# Fitting an antibody Fv to a Sutterella LuxR-related regulator

Charged side chains give up their water reluctantly, and this site mixed glutamates and arginines with leucines and aromatic rings. A binder had to supply polar partners for the former while covering the latter. The site lay across the helices and loops of a LuxR C-terminal-related transcriptional regulator from Sutterella, and the binder was an antibody Fv.

Target: MALKKSPAYGVVTQVDAPQEPLSEREEQVARLVLSGLTNRDIAERLGLSKRTVEFFRANAMRKLGAHNAKELRHRFKLRYP

Starting Fv: VH: QVQLKQSDAELVKPGASVKISCKASGYTSISNFFHWVKQKPEQGLDWIGYINLYTGDTKYNEKFKDKVTLTADKSSSTASMHLNSLTSEDSAVYFCKRNDLTIDYWGQGTTLTVSS VL: DILMTQSHKFMSTSVGDRVSITCKASQDLGEFVAWYQQKPGRSPKVLIYSASRRATGVPDRFTGSGSGTDFTLTISNVQSEDLTDYFCQQNLNDSLTFGVGTKLELK

Structure prediction before any mutation:
Amino acid sequence: MALKKSPAYGVVTQVDAPQEPLSEREEQVARLVLSGLTNRDIAERLGLSKRTVEFFRANAMRKLGAHNAKELRHRFKLRYP
Amino acid sequence: QVQLKQSDAELVKPGASVKISCKASGYTSISNFFHWVKQKPEQGLDWIGYINLYTGDTKYNEKFKDKVTLTADKSSSTASMHLNSLTSEDSAVYFCKRNDLTIDYWGQGTTLTVSS
Amino acid sequence: DILMTQSHKFMSTSVGDRVSITCKASQDLGEFVAWYQQKPGRSPKVLIYSASRRATGVPDRFTGSGSGTDFTLTISNVQSEDLTDYFCQQNLNDSLTFGVGTKLELK
């Protein structure tokens, strides 16, 4: 049996995989989302297109493992107060 | 008003180390990134790296990774850049910068002179 | 690594002229380019962000254009205070890469 990437072997001693940090734009977008701004408002404040804001928002959600606004707020505040 | 105040100019000997600081004051709401930029006389701008003041996350330009160490002190809103094993090639003006929305904030620059 | 190439290190002009400073990226940046002005002994100042958006307080004689790999800063009706250095800068990622700069000089 090949044990090079055994899940059972690495379960307890493995810290969670290193969280991919938010980029500067992703941190900015996430903070503005949590302040209640729309994608349009965020785009205007950052000088970005609405589509670009949506891209950064989706990436921030993905990196934090958040599937809704409540999870986003919780996970974001843990690292980015 | 948001301001970035950098430490005073330094005159140092080759082989020494130096720390250049950048203190943020005033309100900054959405970004905790401190970027560092090098400029030799009559030359362009070289991005050195960044540190996130709050998380401590860093990224370095490969050109500088063995020369520079970035640190941050959240309690004083201060980012610092440590340069080691100084040579004349390190003589430059060093800037810190931050972004807040579409507004660009730059420190006043710190002139480092490495001379025997 | 993203390279930003400004093909002219120096450009000569006269007050009242129109000049265009170009910048070419080694890869598609979309609109993630800024233009900076720097006067001697001073910190850089952003003129244009997102390729074409003027920063607050920047005169409308400064215009940015382009997308992808080819970007242009145009200065119409050049003023004496405009005779200084200009840099393009990519910010597609957090690794800020600057062009070598273009110095605009009096002819």

Nothing here rests on binding measurements; every structure and effect was predicted. HC and LC mark the binder's heavy and light chains, each numbered sequentially, and residues without a chain label belong to the target. Each mutant was made from and compared with the best design so far, the parent.

In the starting model, HC S31, HC H35 and HC N99 hydrogen-bonded to E24, while HC N32 and HC N52 did the same for E27. Around this polar center, HC I30 lay against Q28, R31 and L32, HC L101 and HC T102 covered R45 and L46, and LC F32 rested on R25 and F56.

## HC D104→E / LC G30→D / LC R53→N

The calculation favored HC D104→E / LC G30→D / LC R53→N, and this mutant became the parent. In CDR-L2, LC R53 had leaned on G47, whereas the shorter asparagine hydrogen-bonded to its backbone, the only polar handle a glycine offers. Elsewhere, HC D57 gained contact with P21 and HC L101 with L46. The other two mutated positions had no steady target contact before or after. The new bond was thus a plausible contributor, but its effect was not isolated.

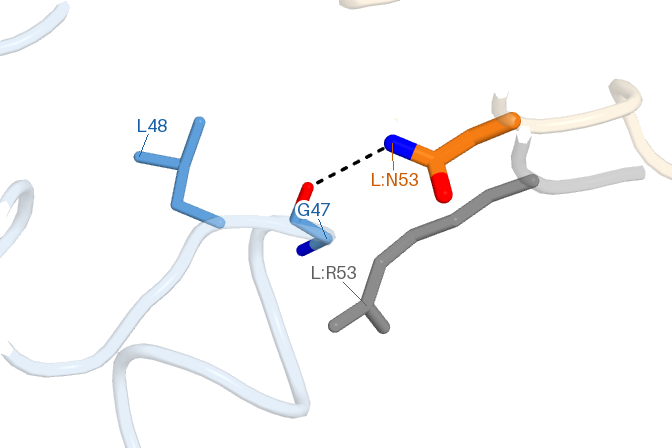
LC R53→N beside G47 and L48, with the old side chain gray, the new one orange and target residues blue. Here and below, any dashes link polar atoms that lie close in one sampled model; the description keeps to bonds found in a majority of the models.

## HC Y54→L / HC L101→P / LC Y49→L

HC Y54→L / HC L101→P / LC Y49→L was strongly disfavored, and the Fv could not be placed reliably on the target. In the parent, HC L101 in CDR-H3 had covered R45 and L46, LC Y49 had only grazed L46 and G47, and HC Y54 had no persistent contact. Proline removes a backbone NH and restricts loop shape, which made it the likeliest suspect, though not a proven one.

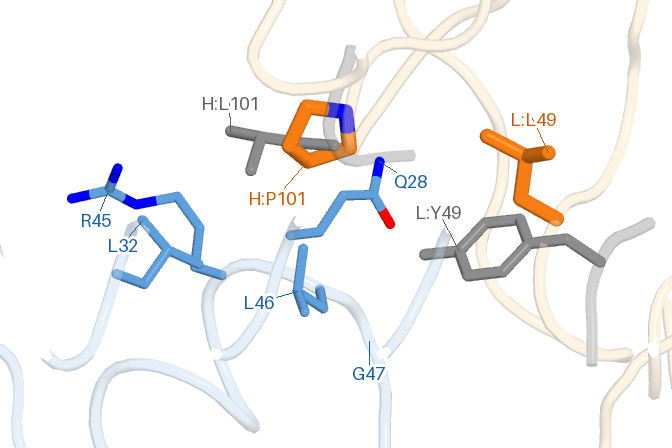
HC L101→P and LC Y49→L, with target Q28, L32, R45, L46 and G47.

## HC I30→T / HC L101→I / LC F32→Y

The calculation heavily disfavored HC I30→T / HC L101→I / LC F32→Y, leaving no trustworthy complex to inspect. Each mutation looked conservative, yet each altered a packing residue. Threonine shortened the side chain facing Q28, R31 and L32, isoleucine moved the branch point beside R45 and L46, and tyrosine added a hydroxyl to the ring on R25, T52 and F56. Their costs could not be separated.

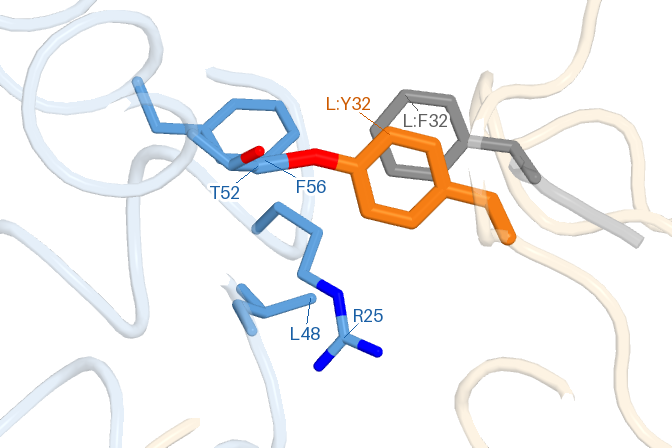
LC F32→Y among target R25, L48, T52 and F56.

## HC D57→S

HC D57→S made essentially no difference to the calculation, and the parent was kept. This CDR-H2 aspartate had formed a salt bridge with R79 and rested against P21. Serine merely brushed P21, and HC T55 lost its contact with R79. Perhaps the ion pair had returned little more than it cost to desolvate.

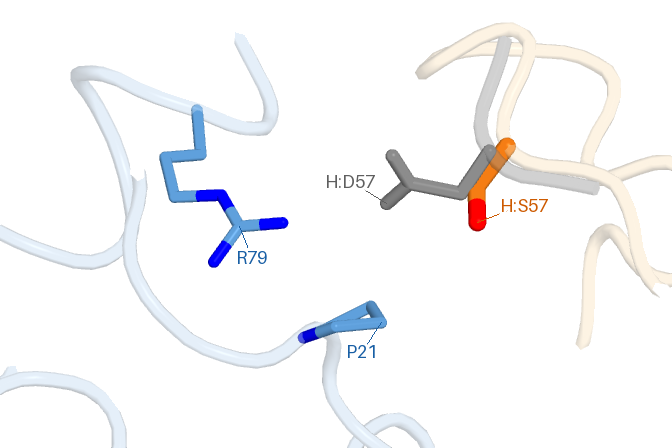
HC D57→S near target P21 and R79.

## HC S29→L

HC S29→L was favored by the calculation and carried forward. The CDR-H1 serine had scarcely reached R31, and leucine made no steady target contact at all. However, backbone hydrogen bonds appeared between HC N32 and E27 and between HC L101 and Q28. The benefit therefore seemed indirect, possibly because leucine settled the loops into a better position.

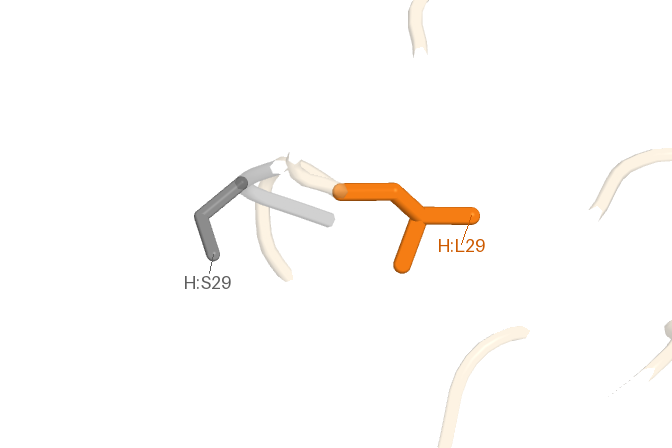
HC S29→L, with no target residue near enough to draw.

## HC D100→H / LC F32→E / LC N91→E

Against the new parent, HC D100→H / LC F32→E / LC N91→E was strongly disfavored. Two glutamates near R25 might have seemed complementary, but neither formed a salt bridge. LC E32 made only glancing contacts where the ring had covered R25, T52 and F56, and LC E91 lost the asparagine's hydrogen bonds to R25. HC H100 gave up a faint contact with Q28. Opposite charge apparently could not replace shape and hydrogen-bond geometry.

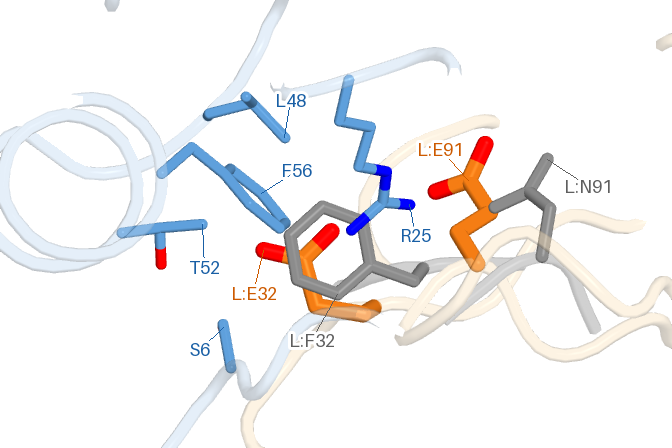
LC F32→E and LC N91→E, with target residues including R25, T52 and F56.

## HC L101→R / LC D30→S / LC D94→E

The calculation disfavored HC L101→R / LC D30→S / LC D94→E by a wide margin. HC R101 still lay on R45 and L46, but it brought positive charge close to R45 and lost the backbone bond to Q28. LC E94 kept S23 and escaped the aspartate's charge conflict with E24, while losing the bond to that residue's backbone. LC position 30 stayed out of contact. Repulsion and lost bonds may both have mattered.

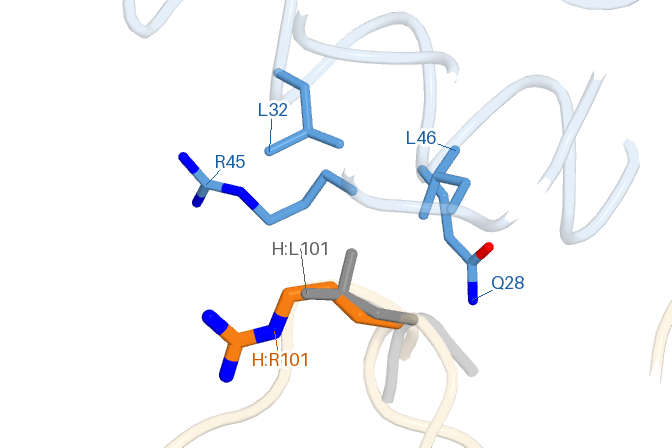
HC L101→R beside target Q28, L32, R45 and L46.

## HC D100→G / LC S50→T / LC N91→T

HC D100→G / LC S50→T / LC N91→T was sharply disfavored. Although threonine can hydrogen-bond, neither one reproduced the bonds of LC S50 to the G47 backbone or of LC N91 to R25. HC G100 gained a backbone bond to Q28, but HC I30 let go of R31 and HC N32 lost its backbone bond to E27. These scattered losses presumably outweighed the gain.

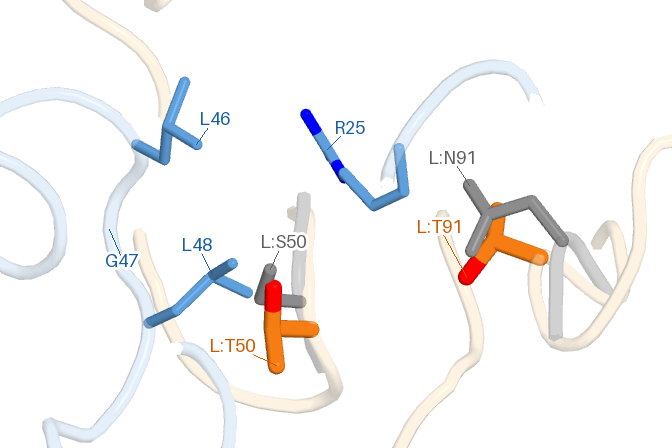
LC S50→T and LC N91→T, with target R25, L46, G47 and L48.

## HC T55→I

On its own, HC T55→I was strongly disfavored by the calculation. Both side chains sat against R79 and Y80 from CDR-H2, so local contacts did not explain so large an effect. The backbone bond between HC N32 and E27 disappeared, hinting that a bulkier group in place of the hydroxyl had shifted the fit.

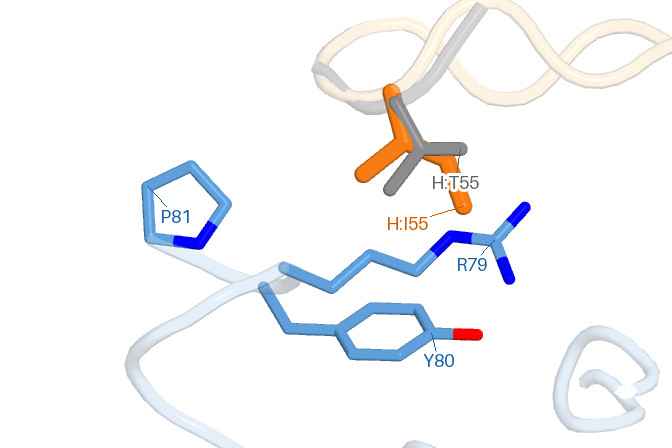
HC T55→I against target R79, Y80 and P81.

## LC F32→I

The calculation heavily disfavored LC F32→I. The CDR-L1 phenylalanine had spanned R25, T52 and F56, whereas isoleucine reached only F56. LC E31 found new hydrogen bonds to T52 and the S49 backbone, but the heavy chain lost some contacts with E24, E27 and Q28. A flat ring suits both arginine and aromatic neighbors, and this one probably helped orient the whole Fv.

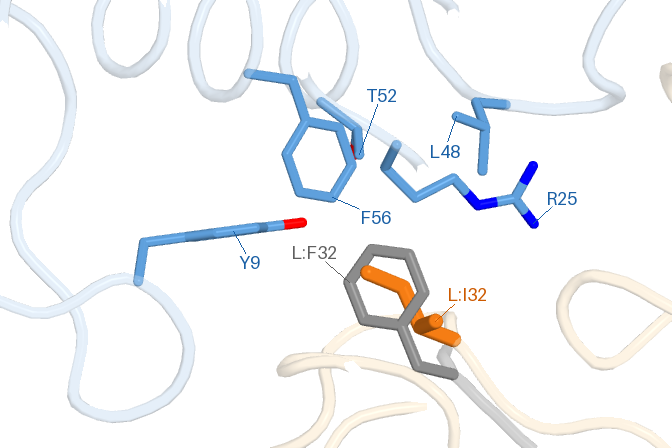
LC F32→I with target Y9, R25, L48, T52 and F56.

## HC I30→L / HC T55→W / LC N91→F

HC I30→L / HC T55→W / LC N91→F was greatly disfavored, and no dependable arrangement of the complex emerged. Phenylalanine removed the amide that had bonded to R25, tryptophan added bulk where threonine had met R79 and Y80, and leucine reshaped the side chain on Q28, R31 and L32. Crowding was a reasonable guess, but no more than that.

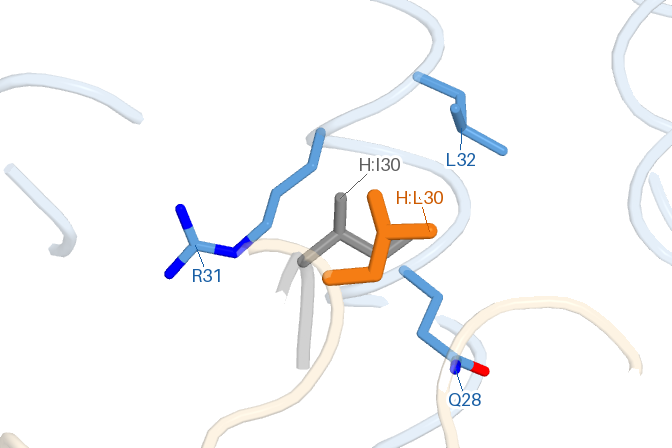
HC I30→L near target Q28, R31 and L32.

## HC I30→L / HC N52→K / HC L101→V

The calculation strongly disfavored HC I30→L / HC N52→K / HC L101→V and gave no convincing placement. HC N52 had hydrogen-bonded to E27, and lysine, despite its complementary charge, may have been too long for that spot. Valine also offered less reach toward R45 and L46. HC I30→L again came with other mutations, so its own effect remained unknown.

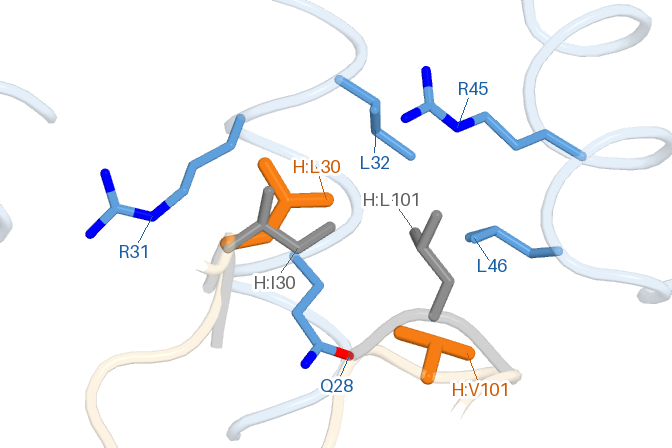
HC I30→L and HC L101→V, with target Q28, R31, L32, R45 and L46.

## HC T102→S

HC T102→S was disfavored by the calculation. This CDR-H3 threonine had nestled against L46, while serine only skimmed R45. Since serine kept the hydroxyl, the missing methyl group probably accounted for the lost contact with the leucine.

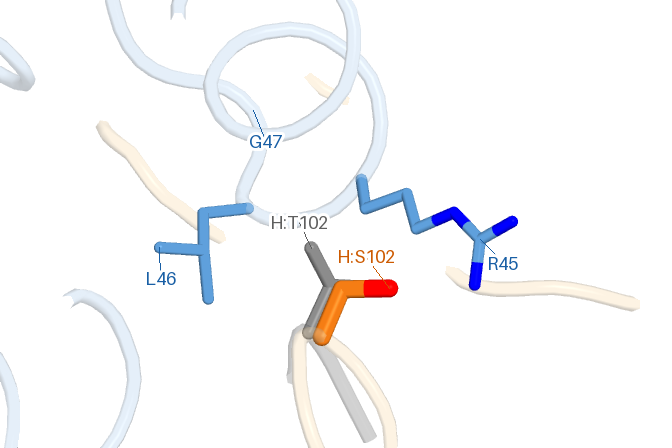
HC T102→S beside target R45, L46 and G47.

## HC T102→E

At the same position, HC T102→E was strongly disfavored. Glutamate likewise abandoned L46, and it grazed R45 without forming a salt bridge. HC L101 gained contact with L32 but lost its backbone bond to Q28, as LC N91 did with R25. Both replacements pointed to a need for compact nonpolar contact with L46, with glutamate's length and charge perhaps adding to the cost.

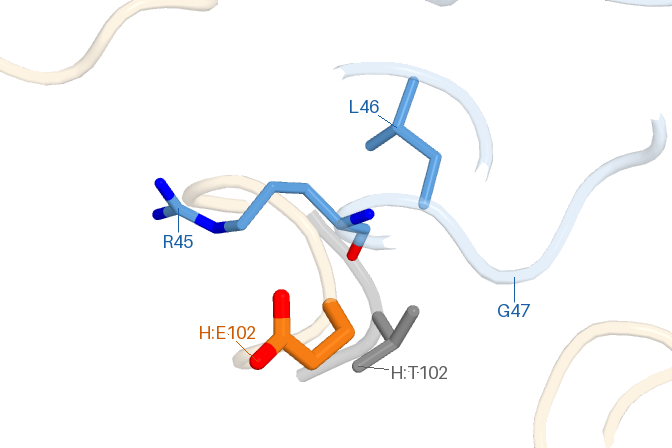
HC T102→E beside target R45, L46 and G47.

## HC F33→Y / HC Y54→I / HC D57→M

By a large margin, the calculation disfavored HC F33→Y / HC Y54→I / HC D57→M. HC Y33 kept E24, left S23 and hydrogen-bonded to E27, while HC N32 lost its bonds to that glutamate. The new donor may simply have displaced an existing partner. HC I54 also retained little contact with P81, and HC M57 traded P21 and the R79 salt bridge for Y80, so the cause stayed ambiguous.

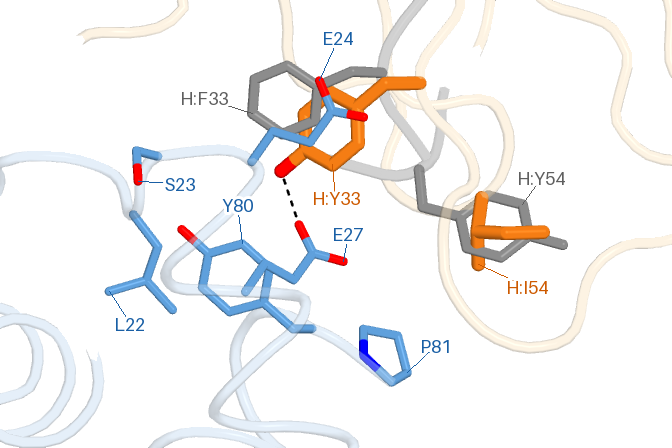
HC F33→Y and HC Y54→I, with target residues including S23, E24, E27 and P81.

## LC Y49→Q

The calculation was about neutral on LC Y49→Q, and the parent stood. This framework tyrosine had lightly touched L46 and G47, and glutamine made no lasting contact. There seemed to have been little to lose.

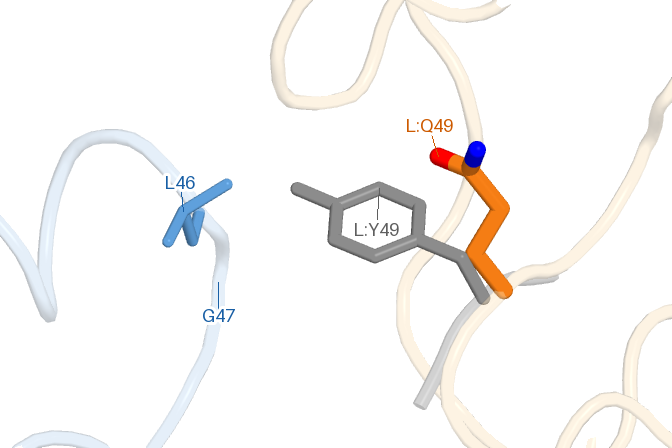
LC Y49→Q near target L46 and G47.

## HC S29→L / HC D104→E / LC G30→D / LC R53→N

The best design overall combined HC S29→L / HC D104→E / LC G30→D / LC R53→N. The calculation strongly favored it over the start, although its interface was predicted with only moderate confidence.

Final Fv: VH: QVQLKQSDAELVKPGASVKISCKASGYTLISNFFHWVKQKPEQGLDWIGYINLYTGDTKYNEKFKDKVTLTADKSSSTASMHLNSLTSEDSAVYFCKRNDLTIEYWGQGTTLTVSS VL: DILMTQSHKFMSTSVGDRVSITCKASQDLDEFVAWYQQKPGRSPKVLIYSASNRATGVPDRFTGSGSGTDFTLTISNVQSEDLTDYFCQQNLNDSLTFGVGTKLELK

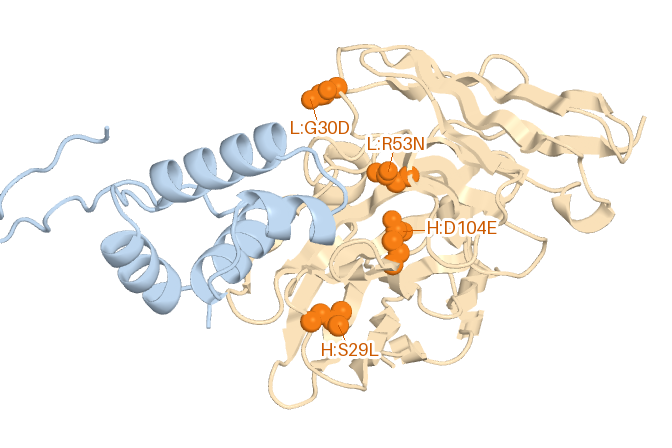
The whole final complex, with the target pale blue, the binder pale orange and side chains that differ from the start as orange spheres.

For this target, the predictions favored a polar center of mostly neutral hydrogen-bond partners: HC S31, HC H35 and HC N99 for E24, HC N32 and HC N52 for E27, and LC N91 for R25. Short polar residues, LC S50 and LC N53, met the G47 backbone, while aliphatic HC I30 and HC L101 covered the patches around L32 and L46. These roles rested on modelled contacts and combined mutations.

Single mutations gave firmer predicted preferences: an aromatic ring at LC 32, threonine at HC 55 and HC 102, and leucine over serine at HC 29, just outside the interface. HC D57 and LC Y49 each tolerated the replacement tried. The predictions argued against trading fitted packing for an opposite charge, placing positive charge beside R45, or disturbing the existing partners of E27 and R25.